# Antibody variants against a bacterial NifU domain protein

The target was the bacterial NIF system FeS cluster assembly NifU C-terminal domain-containing protein.

Target sequence: MFERVEAVIDHLRPALQSDGGDVELVDVNDGIVTLHLLGACSGCPMSTMTLKMGIERAIKQSVPEILEVIAV

Starting antibody Fv, with heavy (HC) and light (LC) chains each numbered sequentially: VH: EVQLVQSGAEVKKPGSSVKVSCKASGYIFSYPGLSWVRQAPGQGLEWMGEILSNLGLTYYAQKFQGRVTITADESTSTAYMELSSLRSEDTAVYYCARDIHFFPEFAYWGQGTLVTVSS VL: NFMLTQPHSVSESPGKTVTISCTRSSGSIGSAPVQWYQQRPGSAPTTVIYRNDQRLSGVPDRFSGSIDSSSNSASLTISGLKTEDEADYYCQSYDSSTSDLVFGGGTKLTVL

Backbone model:
Amino acid sequence: MFERVEAVIDHLRPALQSDGGDVELVDVNDGIVTLHLLGACSGCPMSTMTLKMGIERAIKQSVPEILEVIAV
Amino acid sequence: EVQLVQSGAEVKKPGSSVKVSCKASGYIFSYPGLSWVRQAPGQGLEWMGEILSNLGLTYYAQKFQGRVTITADESTSTAYMELSSLRSEDTAVYYCARDIHFFPEFAYWGQGTLVTVSS
Amino acid sequence: NFMLTQPHSVSESPGKTVTISCTRSSGSIGSAPVQWYQQRPGSAPTTVIYRNDQRLSGVPDRFSGSIDSSSNSASLTISGLKTEDEADYYCQSYDSSTSDLVFGGGTKLTVL
Repeated sequence: MFERVEAVIDHLRPALQSDGGDVELVDVNDGIVTLHLLGACSGCPMSTMTLKMGIERAIKQSVPEILEVIAV
Repeated sequence: EVQLVQSGAEVKKPGSSVKVSCKASGYIFSYPGLSWVRQAPGQGLEWMGEILSNLGLTYYAQKFQGRVTITADESTSTAYMELSSLRSEDTAVYYCARDIHFFPEFAYWGQGTLVTVSS
Repeated sequence: NFMLTQPHSVSESPGKTVTISCTRSSGSIGSAPVQWYQQRPGSAPTTVIYRNDQRLSGVPDRFSGSIDSSSNSASLTISGLKTEDEADYYCQSYDSSTSDLVFGGGTKLTVL
């Protein structure tokens, strides 16, 4: 499970890095993905919400077993 | 300079299909996502779907699921939207729009393509 | 799906301030970002505001956006109105339950 989610995140990372951000996969447990958003966008609440929503959408489509994505 | 240039107006009969193109220039095509939005005469905007070509992902609005196909050709920097089983209610201007990122918040819009469905 | 309700039309004189409302029918307005688009007659839409209150590059600072949780609405405010602001304005948000984008019905702004 963790490896499959990490593969999706690896495809997203270049796009995030081009916007001055980054992402770290913290945990995948019981269908819950925990992310750590990093970089220039981590202190901007509106950008954080949009990035989390885009990442969650991509993860859920690629790994249907995932129920929820949490950004910490 | 970012540009989205769409194919020309089309006249179609009910029951047929239409395929509208949207050629991108002035940015890396496989970055941010590209959506299709339509507007019937005198009506508001309606989202149809989105492609994230760098991820191989496509999203469709529930209303259009099963009738719309969105594709992209990265070698020509061109996205396509094909709508099948056309009805007169599908008469609209069809826009492509580029996401700011990989979430549909649009930064740039194409000029629009009028598709007229009439018998 | 939720709906976004906008007034059908608003009008105001040059130099004055107008506010266009966008009310969400169910769920919180703050649960997804709100965008605002301007569409002049015969033209494609252009983006004015994204992520509730951010102006797209090149948009004058007399355009501002906000949300209000108590009325469950978003607002576009245009100060110092110019005749060139005469257009249709659409709000837009995202429905996480259906993964669809939702547009408001649009507001025709007339500058008298």

Every structure and every verdict on binding here came from computation, not from experiment.

## Trial 1: LC S99->D

We begin in CDR-L3, where LC S99->D was predicted to be helpful. Serine had made no steady contact, whereas aspartate lay against target R57 and formed a salt bridge. HC E50 already paired with that arginine in the starting design, so a second carboxylate probably complemented its positive charge further. This variant became the parent.

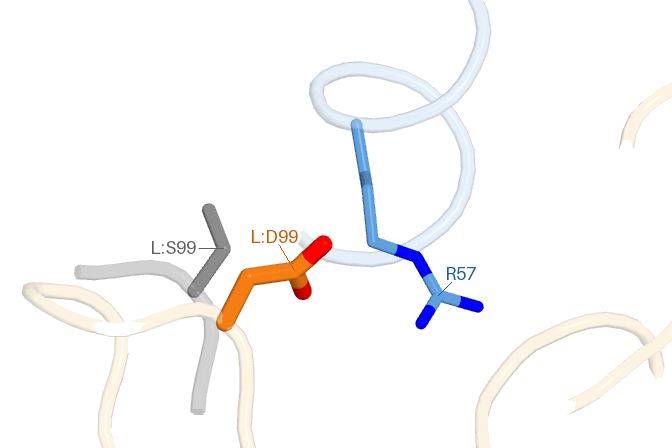
LC S99->D beside target R57, with the old side chain gray, the new one orange and the target blue. These views use one predicted model apiece and draw its polar contacts as dashes; the description keeps to bonds found in a majority of the models.

## Trial 2: HC F102->Y

With HC F102->Y, in CDR-H3, predicted affinity fell. Phenylalanine had nestled among target L12, A15, L16, L51, G54 and I55, its backbone hydrogen-bonded to target R57. Tyrosine kept only L12 and A15, which suggested that this greasy pocket between helices had little room for a hydroxyl. The parent stayed.

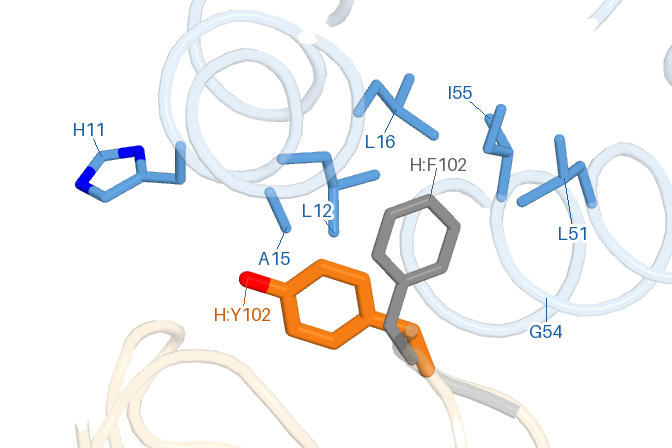
HC F102->Y among target L12, A15, L16, L51, G54 and I55.

## Trial 3: HC F103->E

Next door, HC F103->E was predicted to be very harmful and was dropped. The ring had covered target T50, M53 and G54. The variant could not be placed reliably on the target, but a charge on that largely nonpolar patch was a plausible cause.

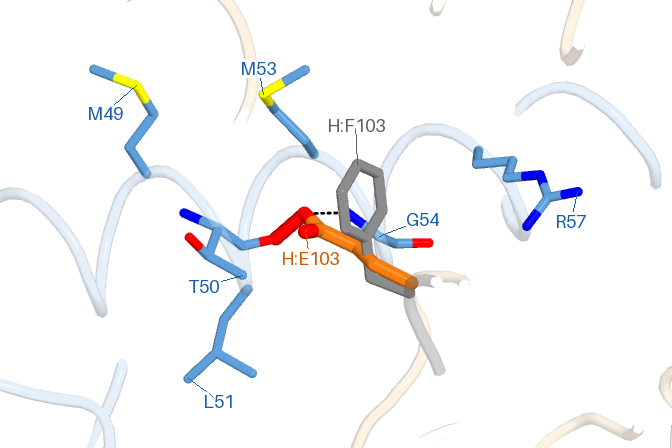
HC F103->E near target T50, M53, G54 and R57.

## Trial 4: HC Y59->I, HC F102->V and LC D99->Y

Together, HC Y59->I, HC F102->V and LC D99->Y made predicted affinity fall. Isoleucine, in CDR-H2, touched target R57 and Q61. Valine reached only target L12 and G54, and LC tyrosine traded the R57 salt bridge for a hydrogen bond to target E56. An underfilled pocket and a lost charge pair were both suspects, though neither was isolated. None of these substitutions was kept.

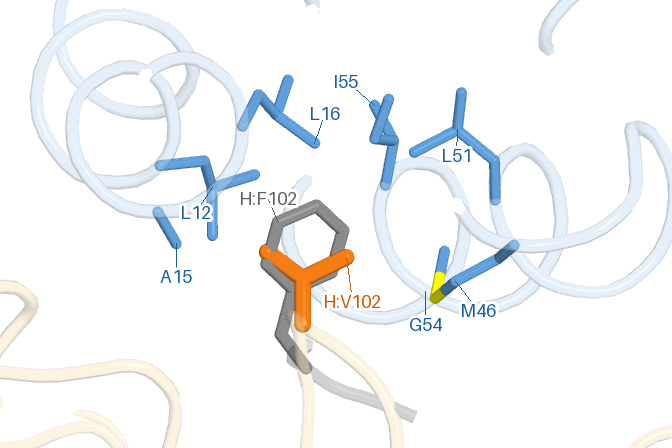
HC F102->V among target L12, A15, L16, L51, G54 and I55.

## Trial 5: HC F103->Y

Predicted affinity fell steeply with HC F103->Y, so the parent stood. Tyrosine still met target M53 and G54 but left T50. HC E105 also lost target T50, and LC Y94 lost target M53. The added hydroxyl may have unsettled a snug fit shared with these neighbours.

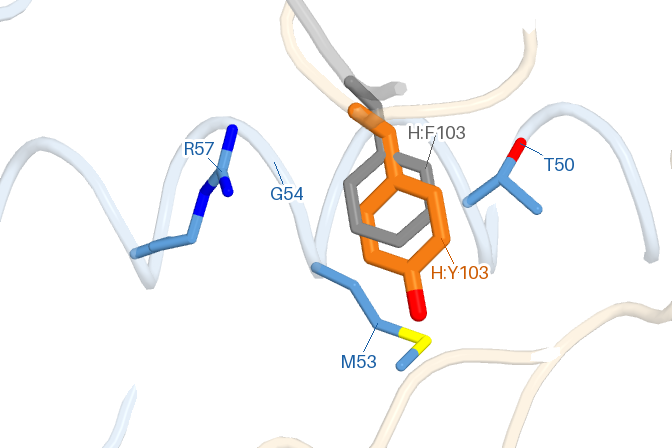
HC F103->Y beside target T50, M53, G54 and R57.

## Trial 6: HC N54->S

In CDR-H2, HC N54->S was predicted to be helpful. Serine preserved asparagine's hydrogen bond to the backbone of target H11 and also rested against that residue. The shorter side chain perhaps allowed a closer approach. It joined LC D99 in the parent.

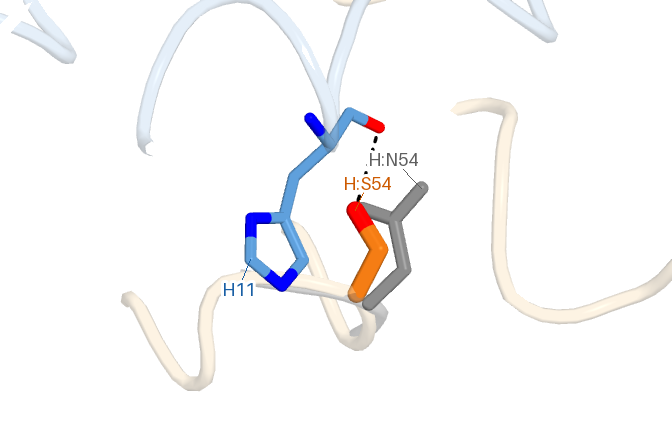
HC N54->S next to target H11.

## Trial 7: HC L57->W, LC R51->S and LC D99->S

The combination of HC L57->W, LC R51->S and LC D99->S was predicted to be strongly harmful. Tryptophan, in CDR-H2, added target V8 and S62 to leucine's A58 and Q61. However, LC S51 lacked arginine's hydrogen bond to target S47, and LC S99 gave up the salt bridge to target R57. The polar losses may have outweighed the broader contact, although tryptophan itself could have contributed. The parent was retained.

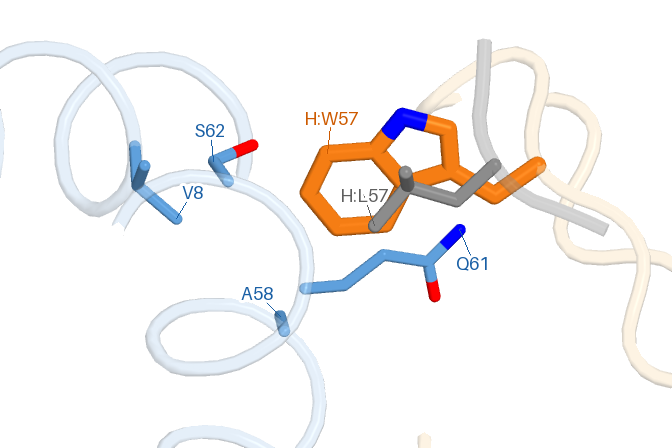
HC L57->W near target V8, A58, Q61 and S62.

## Trial 8: LC D53->S

LC D53->S, in CDR-L2, was predicted to be harmless. Neither residue steadily engaged the target, so the charge apparently mattered little there. With nothing gained, the parent kept aspartate.

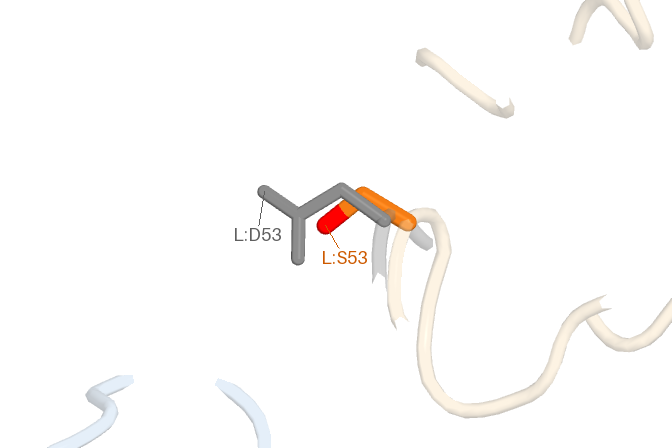
LC D53->S, with no target residue close enough to draw.

## Trial 9: HC F102->L, HC E105->D and LC A32->R

When HC F102->L, HC E105->D and LC A32->R came together, predicted affinity fell sharply. In the parent, phenylalanine filled the hydrophobic pocket, glutamate leaned on target T50, and alanine grazed target M46 and M49. The variant yielded no trustworthy binding geometry and was set aside. Losing the ring or putting a bulky charge beside the methionines might have been responsible.

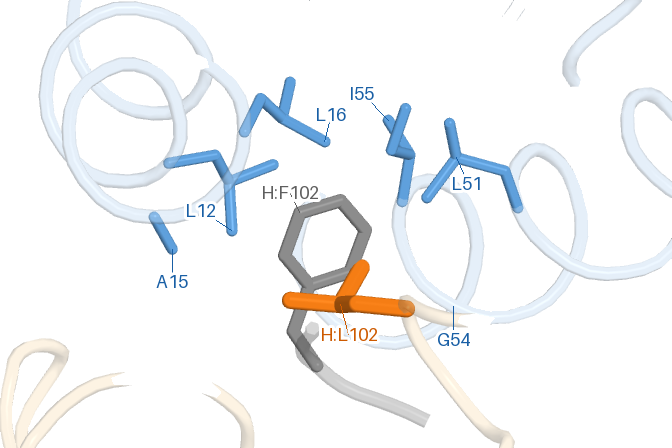
HC F102->L among target L12, A15, L16, L51, G54 and I55.

## Trial 10: HC F103->L

HC F103->L was predicted to be severely harmful and was not adopted. Leucine touched the same target T50, M53 and G54, but HC H101 lost target A15 and L16, and HC S54 lost its hydrogen bond. Taken with glutamate and tyrosine, this suggested a need for a flat, wholly nonpolar ring, which can lie close to a helix where glycine leaves room.

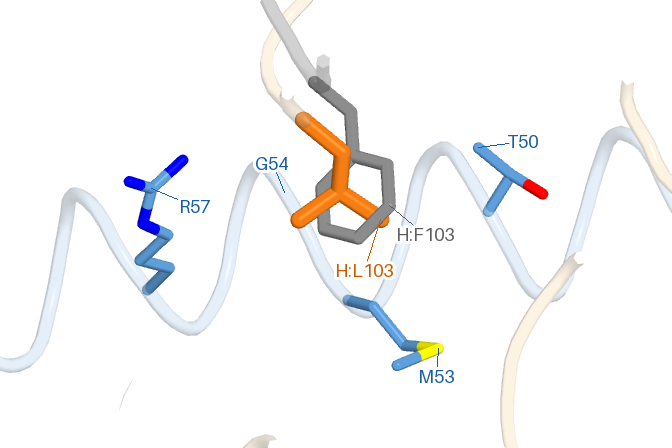
HC F103->L beside target T50, M53, G54 and R57.

## Trial 11: LC D100->E

With LC D100->E, in CDR-L3, predicted affinity fell a long way. Neither side chain held a steady target contact. Elsewhere, HC P104 reached target R57 and LC R51 hydrogen-bonded to target T50, while the HC S54 hydrogen bond and contacts from HC H101 to target L16 and LC P33 to target M46 disappeared. These mixed shifts did not explain so large a fall. The parent was unchanged.

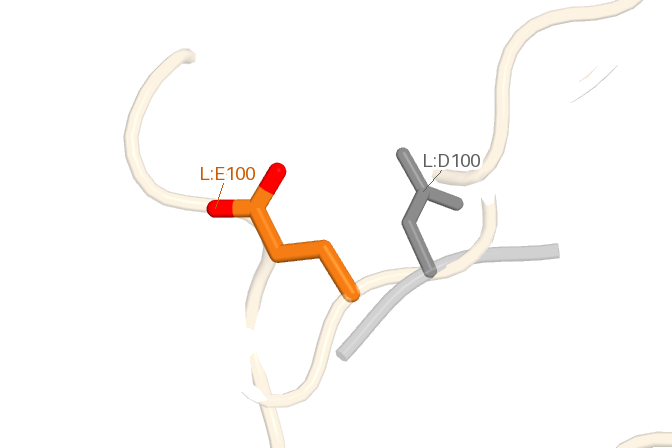
LC D100->E, with no target residue near enough to show.

## Trial 12: HC P32->Y

Predicted affinity held about level with HC P32->Y, in CDR-H1. Proline had only brushed target A15, and tyrosine found no lasting partner. HC Y31 gained target S18, and HC F103 and P104 gained target R57, perhaps offsetting losses at HC S54 and H101. The parent remained as it was.

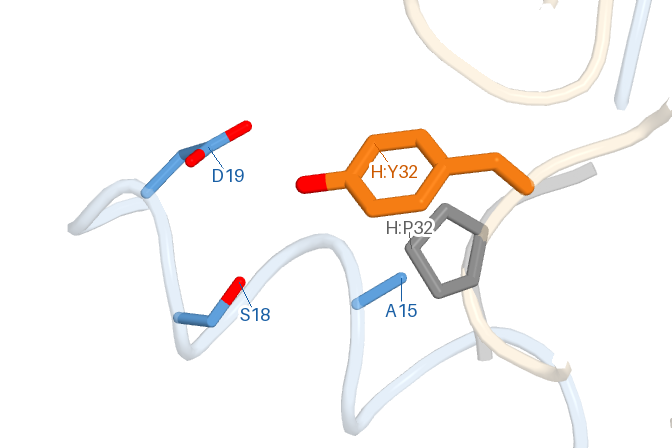
HC P32->Y near target A15, S18 and D19.

## Trial 13: HC P32->Y, HC F106->P and LC D100->E

As a set, HC P32->Y, HC F106->P and LC D100->E were predicted to be helpful, and all entered the parent. The tyrosine merely skimmed target S18, and the other two positions had no steady target contact before or after. HC Y31 gained target S18, HC P104 gained target R57 and LC R51 hydrogen-bonded to target T50, while HC S54 lost its hydrogen bond and HC H101 left target A15 and L16.

Similar shifts had appeared in the previous two trials, so contacts did not explain the gain. Proline may have reshaped the base of CDR-H3, but it was never tested alone.

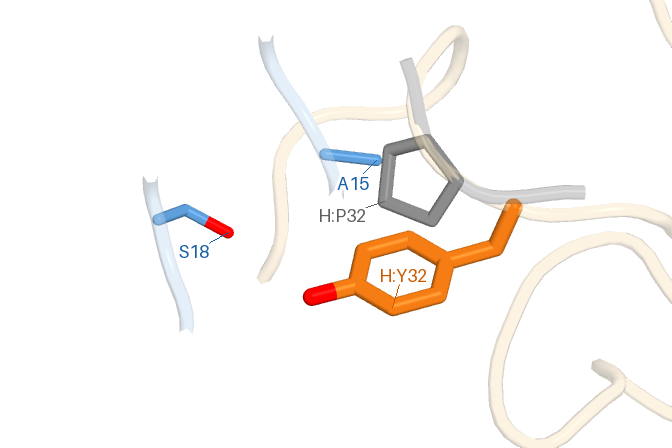
HC P32->Y near target A15 and S18.

## Trial 14: HC E105->D

HC E105->D, in CDR-H3, was predicted to be harmless. The shorter acid scarcely reached target T50, and LC R51 lost its hydrogen bond to that threonine. HC F103 came into contact with it instead, possibly compensating. The parent kept glutamate.

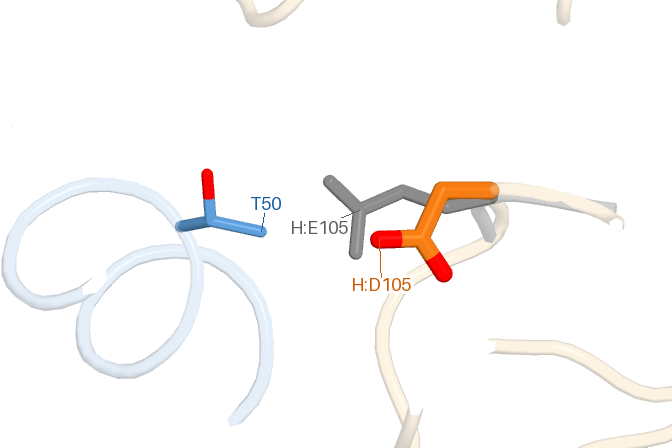
HC E105->D next to target T50.

## Trial 15: LC P33->W

In CDR-L1, LC P33->W made predicted affinity fall. Proline had rested on target T50; tryptophan hydrogen-bonded to it and spread over target M46 and M49 too. Yet HC E105 lost T50, and LC R51 lost M46 and its hydrogen bond to target S47. The large ring seemed to gain ground at its neighbours' expense, and proline stayed.

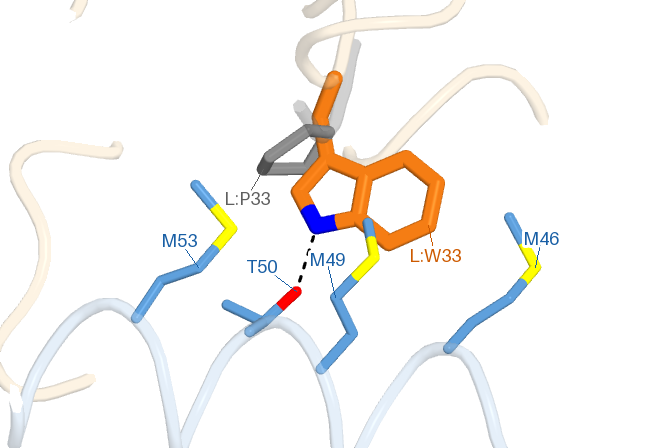
LC P33->W beside target M46, M49, T50 and M53.

## Trial 16: HC L57->Y, HC E105->N and LC G30->H

HC L57->Y, HC E105->N and LC G30->H were jointly predicted to be harmful and were not kept. Tyrosine retained target A58 and Q61 and hydrogen-bonded to target S62, while histidine, like glycine, hardly met target M49. Asparagine only grazed target T50, which lost LC P33 and the LC R51 hydrogen bond but gained HC F103. A looser hold there was one possible cause, though no substitution could be singled out.

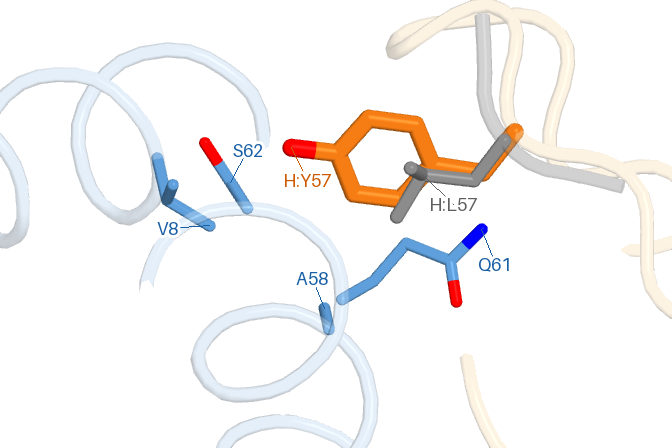
HC L57->Y near target V8, A58, Q61 and S62.

## The best design and what the target favored

The best variant came from trial 13 and carried HC P32->Y, HC N54->S, HC F106->P, LC S99->D and LC D100->E. Its predicted affinity was far above the start's, and its interface was modelled with confidence.

Final sequence: VH: EVQLVQSGAEVKKPGSSVKVSCKASGYIFSYYGLSWVRQAPGQGLEWMGEILSSLGLTYYAQKFQGRVTITADESTSTAYMELSSLRSEDTAVYYCARDIHFFPEPAYWGQGTLVTVSS VL: NFMLTQPHSVSESPGKTVTISCTRSSGSIGSAPVQWYQQRPGSAPTTVIYRNDQRLSGVPDRFSGSIDSSSNSASLTISGLKTEDEADYYCQSYDSSTDELVFGGGTKLTVL

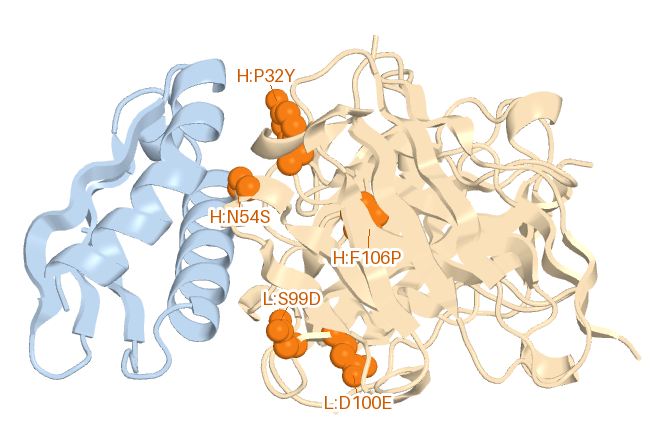
The whole final complex, with the target pale blue, the binder pale orange and side chains that differ from the start as orange spheres.

So what did this target want? Above all, the predictions favored phenylalanine at both HC 102 and HC 103, one filling the pocket around target L12, L16, L51 and I55, the other covering target M53 and G54. They also favored acidic partners for target R57, with LC D99 joining HC E50, and a small polar serine at HC 54.

Around that core, the best model placed HC Y31 by target P14 and A15, HC L55 and L57 against helical surfaces, and hydrogen bonds from HC H101 to target D19 and from LC R51 to target S47 and T50.

The predictions argued against a hydroxyl on either central ring, a charged or aliphatic residue at HC 103, and tryptophan's bulk at LC 33. Positions with little direct contact were best judged in combination, since LC E100 was predicted to be very harmful alone yet belonged to the most favored design.